# Binder Design Notes: IstB-like ATP Binding N-terminal

The target is the IstB-like ATP binding N-terminal protein from Alphaproteobacteria; the sequence may be one domain of it.

Target sequence: MSADELELHRGIDQLNQLGLYGIAKAFADLGGNDEAAGLGHAEWLALLLDHEATHRRDKRLAARLRHAKLRHLAVPEDIDYRSPRGLDRRMMESLLKGGWIGAHENLAIIGPTGVGKSWLACALGHKACRDNRSVLYTRLSKLLDDLSLARGDGRIASRLKSLGQVELLILDD

Starting binder, the first reference: MSLIEVLKKKSIPILFSEKNKSKKIKIKFDYDLEDGKLKIYKVKKEVEIDEDGILHFKLEEIE

Predicted starting complex, target first:
């Protein structure tokens, strides 16, 4: 085994031991890439740091999406503005920026069953997760049941506190 | 009225989603909406509670 191969294995082991899993994976993958072999040291460092930053951002987003318990896989890019259901593109683009969340404003999405209310609420929730905000989705009936159980068990204050700590609460009927 | 305590004590954004046809729930909105259409409103911070314990929210248009 060459000295270069030994140094590569040591570097990957150290990166994993330090919890730099994005860099460790990128380093292992790019070690087989001839175009990467032509990079200077500063270019290599920037590339590896970009991979680690991306890895951490993706991990945080995945965790926020899991904790949000969104009912629909709804991404903002998939919003249908062509359907004649009254949805204004410019208004939605403004809402997706999330300024209303930072301003502590509340929104209501009103419309008939099947018009896409829950899907749209989840798209806003997804974007909020991308913006590094804590989100929780729940049906109103489930929340009321949970609060009744928490009152019977003497845990109502704790449950209310946890509800108040998320940045966006989505109540769906 | 535990839900009311959350709504009154918190300044967190709350996104409501409501079906057009009412079911027996503890929340109502003051809206005037044509059938088949969807609309998004800002919800005013003040909430009124009627004699039956139902929460009444006031809505305002988004500019």
């Amino acid at each position: 085994m060459s000295a270069d191969e030994l140094e590569l294995h040591r570097g990957i082991d150290q990166l994993n031991q330090l919890g730099l899993y994005g860099i460790a994976k990128a380093f292992a993958d790019l070690g087989g890439n001839d175009e990467a072999a032509g990079l200077g040291h500063a270019e290599w460092l920037a590339l590896l740091l970009d991979h680690e930053a991306t890895h951490r951002r993706d991990k945080r987003l995945a965790a926020r999406l899991r904790h949000a318990k969104l009912r629909h896989l709804a991404v903002p890019e998939d919003i249908d503005y062509r359907s004649p259901r009254g949805l204004d593109r410019r208004m939605m683009e403004s809402l997706l920026k999330g300024g209303w969340i930072g301003a502590h404003e509340n929104l209501a999405i009103i419309g008939p069953t099947g018009v896409g209310k829950s899907w749209l609420a989840c798209a806003l929730g997804h974007k909020a997760c991308r913006d590094n905000r804590s989100v929780l989705y729940t049906r109103l009936s489930k929340l009321l049941d949970d609060l009744s159980l928490a009152r019977g068990d003497g845990r109502i204050a704790s449950r209310l506190k946890s509800l108040g700590q998320v940045e966006l609460l989505i109540l769906d009927d | 009225m535990s839900l009311i305590e959350v709504l009154k004590k918190k300044s967190i954004p709350i996104l409501f989603s409501e079906k057009n046809k009412s079911k027996k729930i503890k929340i109502k909105f003051d809206y005037d909406l044509e059938d088949g259409k969807l609309k998004i409103y800002k919800v005013k911070k003040e909430v009124e509670i009627d004699e039956d314990g139902i929460l009444h929210f006031k809505l305002e248009e988004i500019e």

Every structure and every binding effect in these notes was inferred by computation, and none was measured.

## Step 1: F16->Y and V43->R

Both mutations fell on binder strands that paired with the target. F16, in the first strand, lay against the target's A108 and L171 and shared backbone hydrogen bonds with L107 and I109. V43, in the third strand, covered N106, L107 and A108 and bonded to N106 through its backbone. In comparison to the reference, the binder carrying F16->Y and V43->R showed a predicted loss of affinity for the target, so the reference stayed. Y16 now touched I110 and kept only the I109 backbone pairing, with a new backbone bond to K117. R43 kept N106 and L107 but lost A108. A likely reason is that a charged arginine suits this mostly nonpolar patch less well than valine, though the pair cannot be separated.

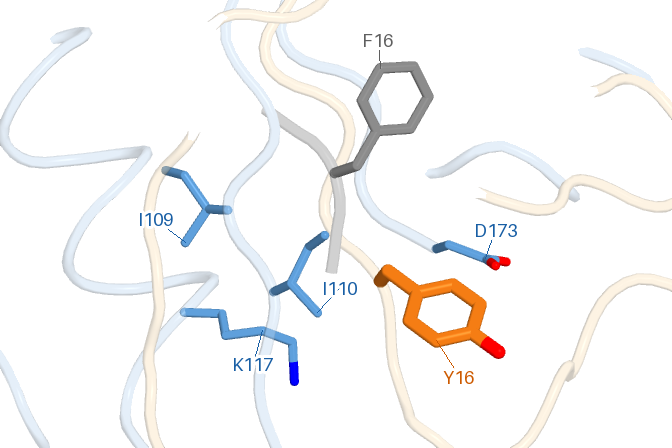
F16->Y with the old side chain gray, the new one orange and the target's I109, I110, K117 and D173 blue; the old binder is laid onto the new pose. Only one of the repeated predictions is pictured each time, with dashes for its possible hydrogen bonds; the text counts only contacts that most of the models share.

## Step 2: E18->D and K42->R

E18 sat in the loop after the first strand, where its backbone paired with the target's I109 and its negative charge lay near D173, also negative. K42, in the third strand, formed a salt bridge with the target's E105. Both mutations preserved charge. Owing to E18->D and K42->R, the complex was predicted to stay about as strong as before, and the reference was kept. D18 lost the backbone pairing and remained close to D173, while R42 held the salt bridge to E105. The likely reason is that the charges at both positions were unchanged.

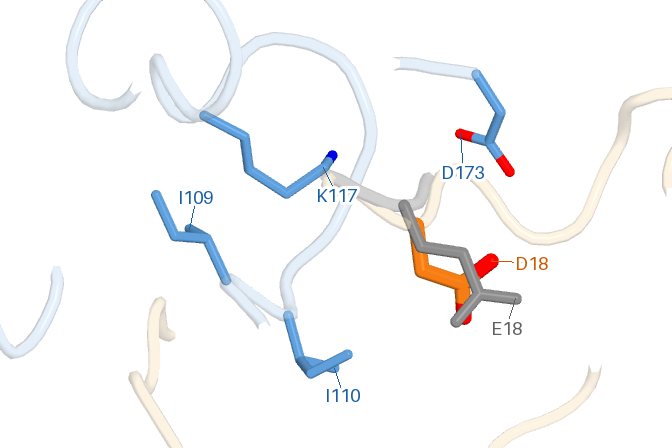
E18->D beside the target's I109, I110, K117 and D173.

## Step 3: I40->S and K42->M

I40, in the third strand, filled a nonpolar site made by the target's M91, L95, L107 and I109. K42 was again the partner of E105. The mutations put a small polar residue at the first position and an uncharged one at the second. Here I40->S and K42->M were examined together, and binding to the target was predicted to be diminished by them; the reference did not change. S40 had no steady contact with the target, and M42 made only light contact with L140 and L144. The binder also shifted in its modelled position. Serine is probably too small and polar to fill the site isoleucine had occupied, but the lost salt bridge may have contributed.

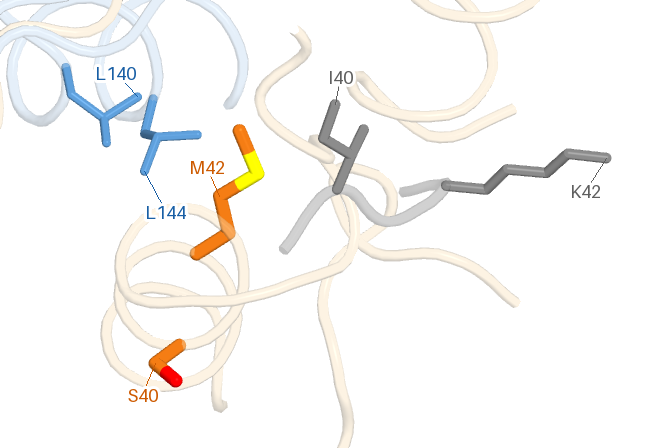
I40->S and K42->M with the target's L140 and L144; the old binder is laid onto the new pose.

## Step 4: P13->F and I40->M

P13, at the start of the first strand, lay against the target's W100 and I101 and paired through its backbone with L169. I40 occupied the same nonpolar site as in the previous step. Both replacements were nonpolar. With P13->F and I40->M, the binder appeared to bind the target about as tightly in the prediction, so neither was carried forward. F13 reached W100, L107, I109, A121, L124 and I170, and its backbone paired with L171 as well as L169. M40 kept M91 and I109 but lost L95 and L107. Contacts were also lost elsewhere, including those of F29 with A108 and Y31 with I110, which may have offset the gains.

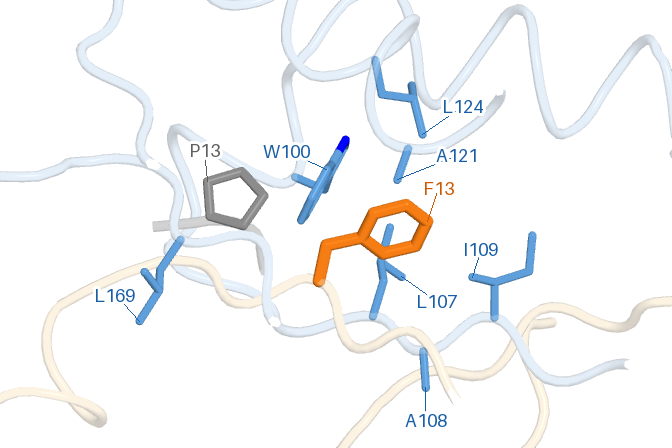
P13->F among the target's W100, L107, A108, I109, A121, L124 and L169; the old binder is laid onto the new pose.

## Step 5: F16->L and E18->N

F16 still bridged the target's A108 and L171, with backbone bonds to L107 and I109. E18 still paired with I109 and sat near D173. One mutation removed an aromatic ring, the other a negative charge. In comparison to the reference, the binder carrying F16->L and E18->N showed a predicted loss of affinity for the target, and the reference stood. L16 touched I109, K117 and D173 only lightly, and N18 did the same with G111 and P112. The smaller leucine probably covered less of the target than phenylalanine, though the effect of N18 was not isolated.

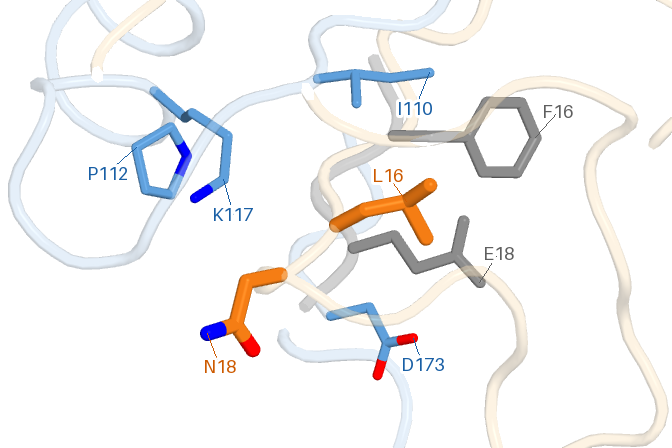
F16->L and E18->N near the target's I110, P112, K117 and D173; the old binder is laid onto the new pose.

## Step 6: G36->I and L38->D

Both residues belonged to the loop leading into the third strand. G36 touched the target's R85, P112 and V115 lightly. L38 was well buried against I109, V115, K117 and L120, with a backbone pairing to R85. Owing to G36->I and L38->D, the complex was predicted to weaken severely, and the reference was retained. The model could not place this binder reliably, so no new contacts can be read. A charged aspartate among nonpolar side chains is a plausible cause, but the bulkier residue at 36 could also have mattered.

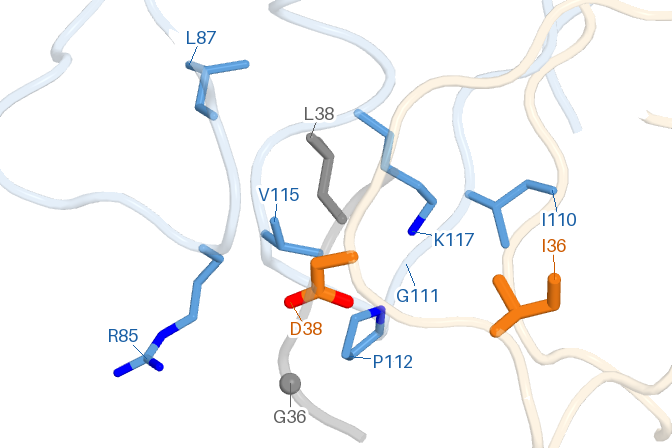
L38->D and G36->I near the target's R85, L87, I110, G111, P112, V115 and K117.

## Step 7: L38->M and V43->R

L38 held the same nonpolar site, and V43 covered the target's N106, L107 and A108. The first mutation kept a nonpolar side chain, and the second again introduced a charge. Here L38->M and V43->R were examined, and binding to the target was predicted to be diminished by them; the reference was unchanged. M38 kept all of leucine's contacts and added G116 and side-chain contact with R85. R43 kept its backbone pairing but touched only N106. With position 38 so well preserved, the charged R43 is the likelier weak point, as it may have been in the first step.

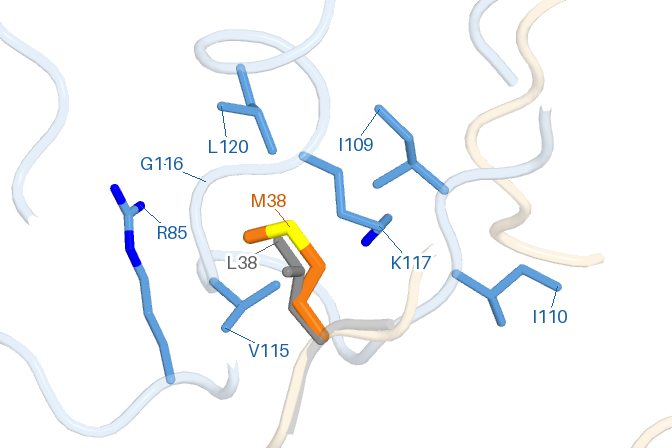
L38->M among the target's R85, I109, I110, V115, G116, K117 and L120.

## Step 8: K10->I and D35->E

K10, in the loop before the first strand, lay against the target's G164. D35, in a later loop, had no steady contact with the target. With K10->I and D35->E, the binder appeared, by prediction, to bind the target more tightly, and both mutations were carried into the new reference. I10 made light contact with L163 and L169, while E35 still touched nothing steadily. Elsewhere, V6 gained L147, M1 gained I156 and L59 gained I110. A nonpolar residue probably suits these leucines better than lysine. Position 35 offers no contact to explain a gain, but its effect was not tested alone.

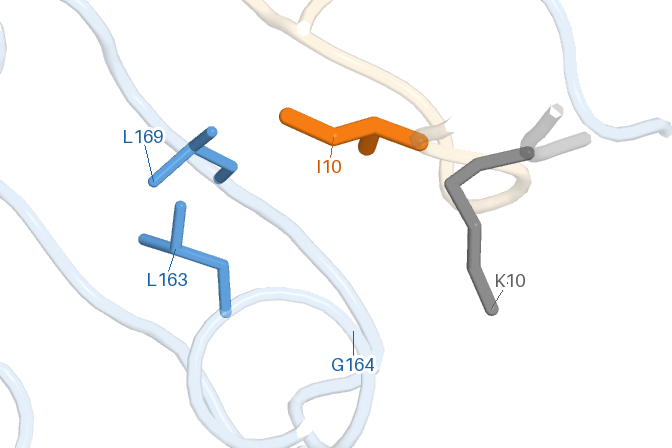
K10->I beside the target's L163, G164 and L169.

## Step 9: I10->V and G36->W

The new I10 touched the target's L163 and L169 lightly. G36 made slight contact with P84, R85, P112 and V115. The mutations trimmed one side chain and greatly enlarged the other. In comparison to the reference, the binder carrying I10->V and G36->W showed a predicted loss of affinity for the target, so I10 and G36 stayed. V10 lay against L160 and G164, and W36 against P112. Meanwhile V6 lost L147, E18 lost a backbone bond to K117, and the side chain of K37 lost its bond to the backbone of P84. The large tryptophan may have disturbed its loop, but the contacts do not settle which mutation was responsible.

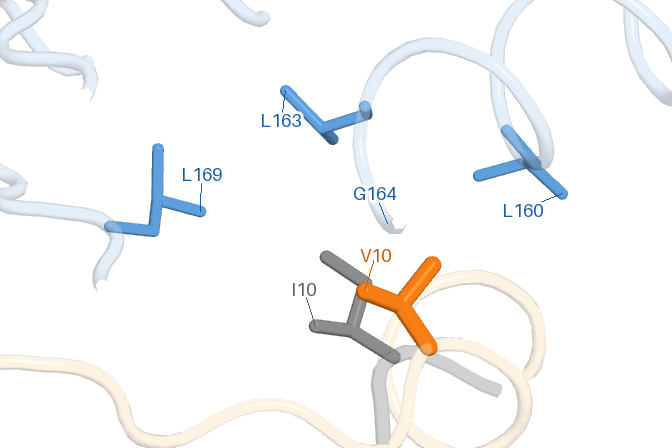
I10->V near the target's L160, L163, G164 and L169.

## Step 10: F16->N and L38->F

F16 held its place against the target's A108 and L171, and L38 its nonpolar site around I109, V115 and L120. The mutations put a polar residue in the strand and a ring in the loop. Owing to F16->N and L38->F, the complex was predicted to weaken greatly, and the reference was kept. N16 lost its strand pairing and made only light contact with I156, as the binder moved to a different pose. F38 kept leucine's contacts and added L87, G116 and side-chain contact with R85. Polar asparagine is probably a poor substitute for phenylalanine here, though F38 cannot be cleared.

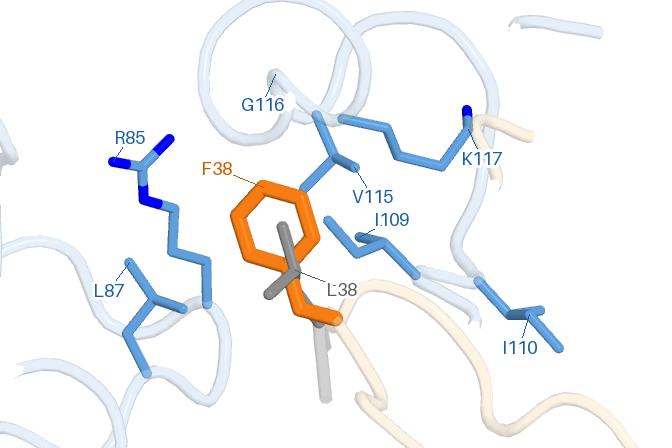
L38->F among the target's R85, L87, I109, I110, V115, G116 and K117.

## Step 11: K42->R and I62->N

K42 formed its salt bridge with the target's E105. I62, near the binder's end, rested on M91 and L95. Here K42->R and I62->N were examined, and binding to the target was predicted to be greatly diminished by them; the reference held. R42 kept the salt bridge, but N62 had no steady contact. K42->R had also been part of a roughly neutral pair in the second step, so suspicion falls on I62->N, whose polar side chain fits poorly beside methionine and leucine.

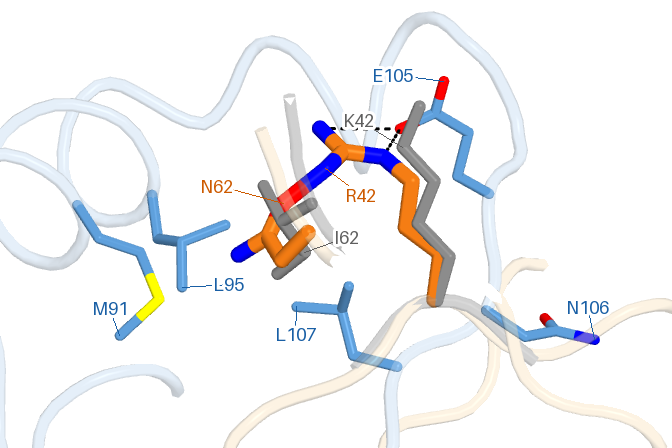
K42->R and I62->N near the target's M91, L95, E105, N106 and L107.

## Step 12: L3->V and V6->A

Both residues were in the binder's first helix. L3 lay against the target's L144, and V6 against L147 and L160. Each mutation shortened a nonpolar side chain. With L3->V and V6->A, the binder appeared to bind the target about as tightly in the prediction, and the reference remained. V3 moved to L147 and S148, while A6 kept L147 and L160 and added I156. The helix probably tolerated the smaller side chains because they were still nonpolar.

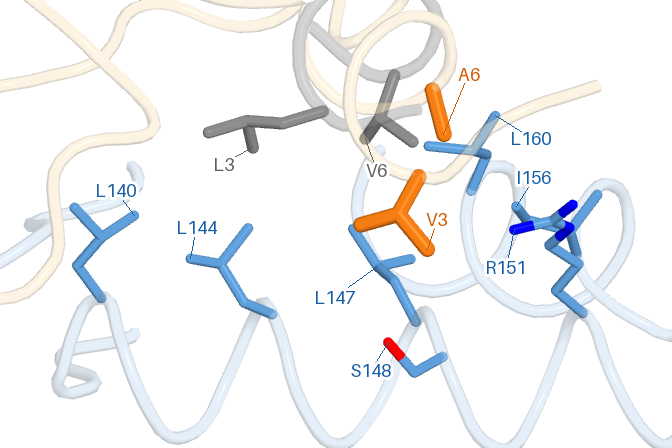
L3->V and V6->A near the target's L140, L144, L147, S148, R151, I156 and L160.

## Step 13: L7->Y and F29->L

L7, in the first helix, touched the target's L171 lightly. F29, in the second strand, covered A108 and I110. In comparison to the reference, the binder carrying L7->Y and F29->L showed a large predicted loss of affinity for the target, and it was not adopted. The pose shifted: Y7 now paired through its backbone with I109 and G111, and L29 had only light contact with I110. M1 and L3 lost their places at I156, L160 and L144. This displacement probably accounts for the loss, but which mutation caused it is unclear.

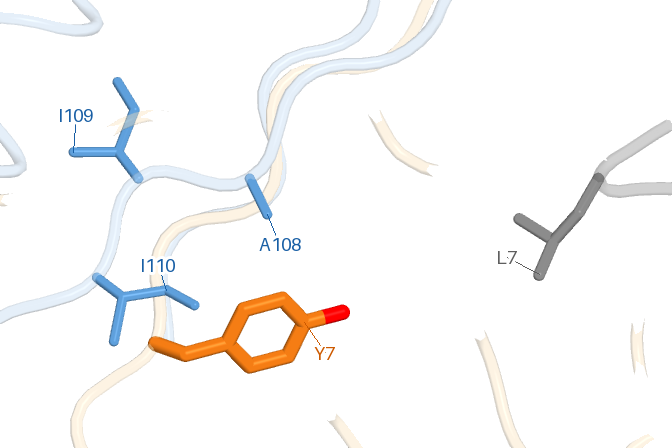
L7->Y beside the target's A108, I109 and I110; the old binder is laid onto the new pose.

## Step 14: I14->V and V43->T

I14, in the first strand, lay against the target's L169 and L171 and had backbone bonds to N106 and L107. V43 covered N106, L107 and A108. Owing to I14->V and V43->T, the complex was predicted to weaken, and the reference stayed. V14 reproduced every contact of I14. T43 kept its backbone pairing but touched only A108 with its side chain. The polar threonine is the likelier cause, although contacts elsewhere also changed.

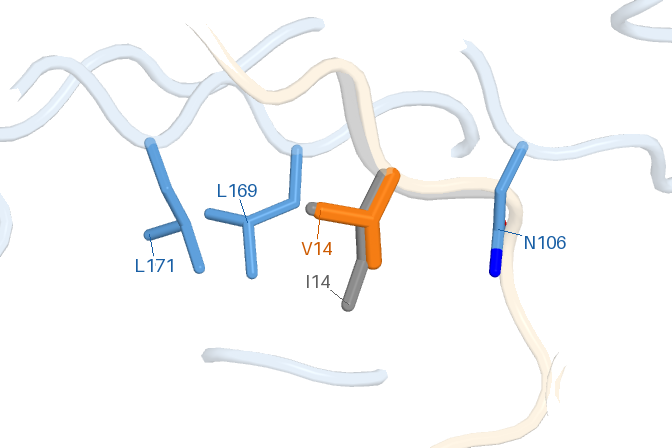
I14->V with the target's N106, L169 and L171.

## Step 15: K37->I and I40->T

K37 lay against the target's R85, and its side chain bonded to the backbone of P84. I40 filled the site around M91, L95, L107 and I109. Here K37->I and I40->T were examined, and binding to the target was predicted to be diminished by them, so the reference did not change. I37 kept R85 but lost the hydrogen bond, and T40 kept only M91 and I109. New backbone pairing of E18 and N20 with G111 did not compensate. Threonine's polarity probably suited the nonpolar site poorly, though the lost bond at 37 may share the blame.

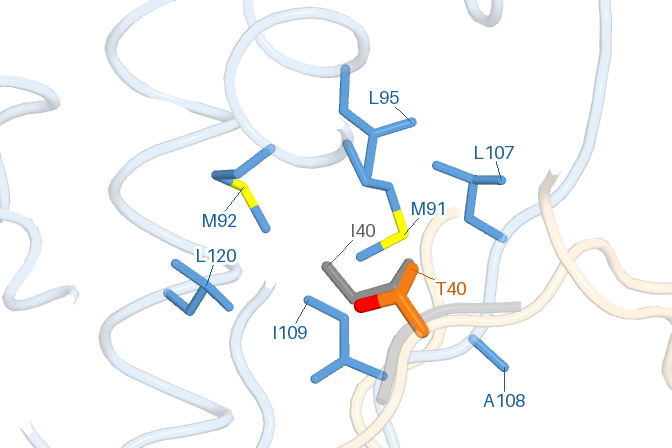
I40->T among the target's M91, M92, L95, L107, A108, I109 and L120.

## Step 16: L15->V and K19->E

L15, central in the first strand, reached the target's L107, I109, A121, L124 and I170, and paired with L169 and L171. K19, in the following loop, touched D173 but lay near R71, a like charge. With L15->V and K19->E, the binder appeared, by prediction, to bind the target more tightly, and both mutations entered the new reference. V15 kept the backbone pairing, lost A121 and L124, and gained W100. E19 formed a salt bridge with K117. That attraction between opposite charges may have helped, but the pair was not separated.

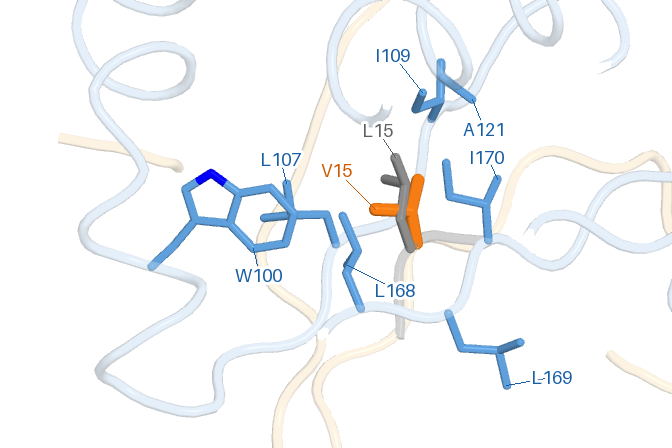
L15->V among the target's W100, L107, I109, A121, L168, L169 and I170.

## Step 17: P13->I and E18->T

In this reference, P13 touched the target's I101, H104, E167 and L168 and paired with L169, while E18 lay against the like-charged D173. In comparison to the reference, the binder carrying P13->I and E18->T showed a predicted gain in affinity for the target, and both mutations were adopted. I13 reached W100, I109, L124, L168 and I170, with backbone pairing to L169 and L171. T18 bonded to G111 through both backbone and side chain. The pose shifted as well. Isoleucine's fit among nonpolar residues and the loss of a repelling charge probably both helped.

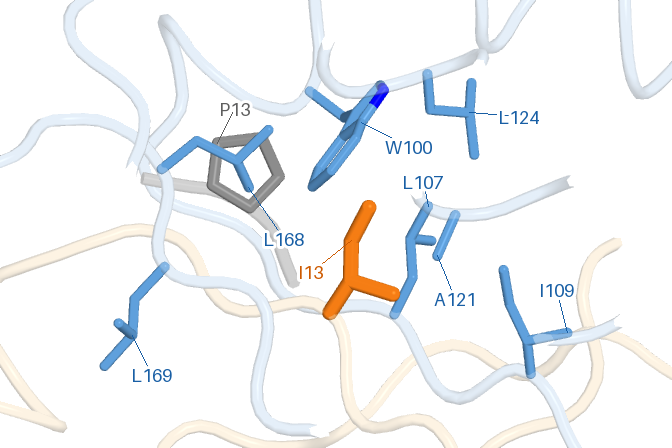
P13->I among the target's W100, L107, I109, A121, L124, L168 and L169; the old binder is laid onto the new pose.

## The final design

The last reference was the best overall, and was predicted to bind far more tightly than the starting binder. It carried K10->I, P13->I, L15->V, E18->T, K19->E and D35->E.

Final sequence: MSLIEVLKKISIIIVFSTENKSKKIKIKFDYDLEEGKLKIYKVKKEVEIDEDGILHFKLEEIE

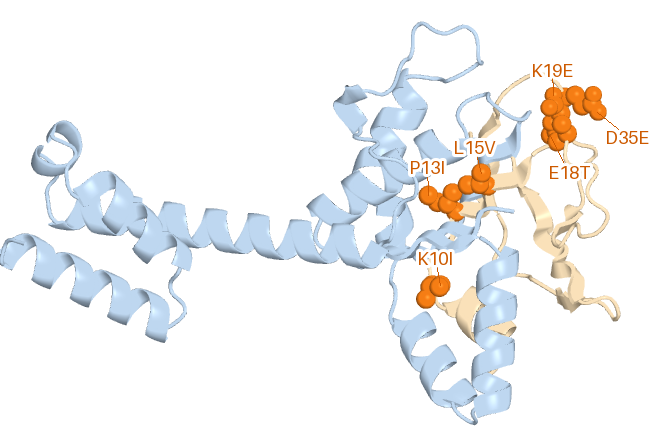
The whole final complex, with the target pale blue, the binder pale orange and the side chains that differ from the start shown as orange spheres.

## What this target wants from a binder

The predictions favor a first strand, residues 11 to 18, that bonds through its backbone to both target segments, 105 to 111 and 167 to 173. Nonpolar side chains suit its core: isoleucine at 13 and valine at 15 were both in improved pairs. Phenylalanine is favored at 16, since tyrosine, leucine and asparagine all came in weaker pairs. Threonine at 18 and glutamate at 19 also arrived with gains, although each had a partner.

Around the strand, the predictions favor leucine at 38, isoleucine at 40 and 62, and valine at 43. Methionine at 40 was tolerated in one pair, whereas serine and threonine came with losses. In the first helix, smaller nonpolar residues at 3 and 6 appeared acceptable. Isoleucine is favored at 10, and a positive charge at 42 can meet the target's E105.

What to avoid follows from the same evidence: polar or charged side chains facing the target's nonpolar patches, especially at 38, 40, 43 and 62, and bulky replacements for glycine at 36. Because every step changed two residues, these remain working preferences, not separately proven effects.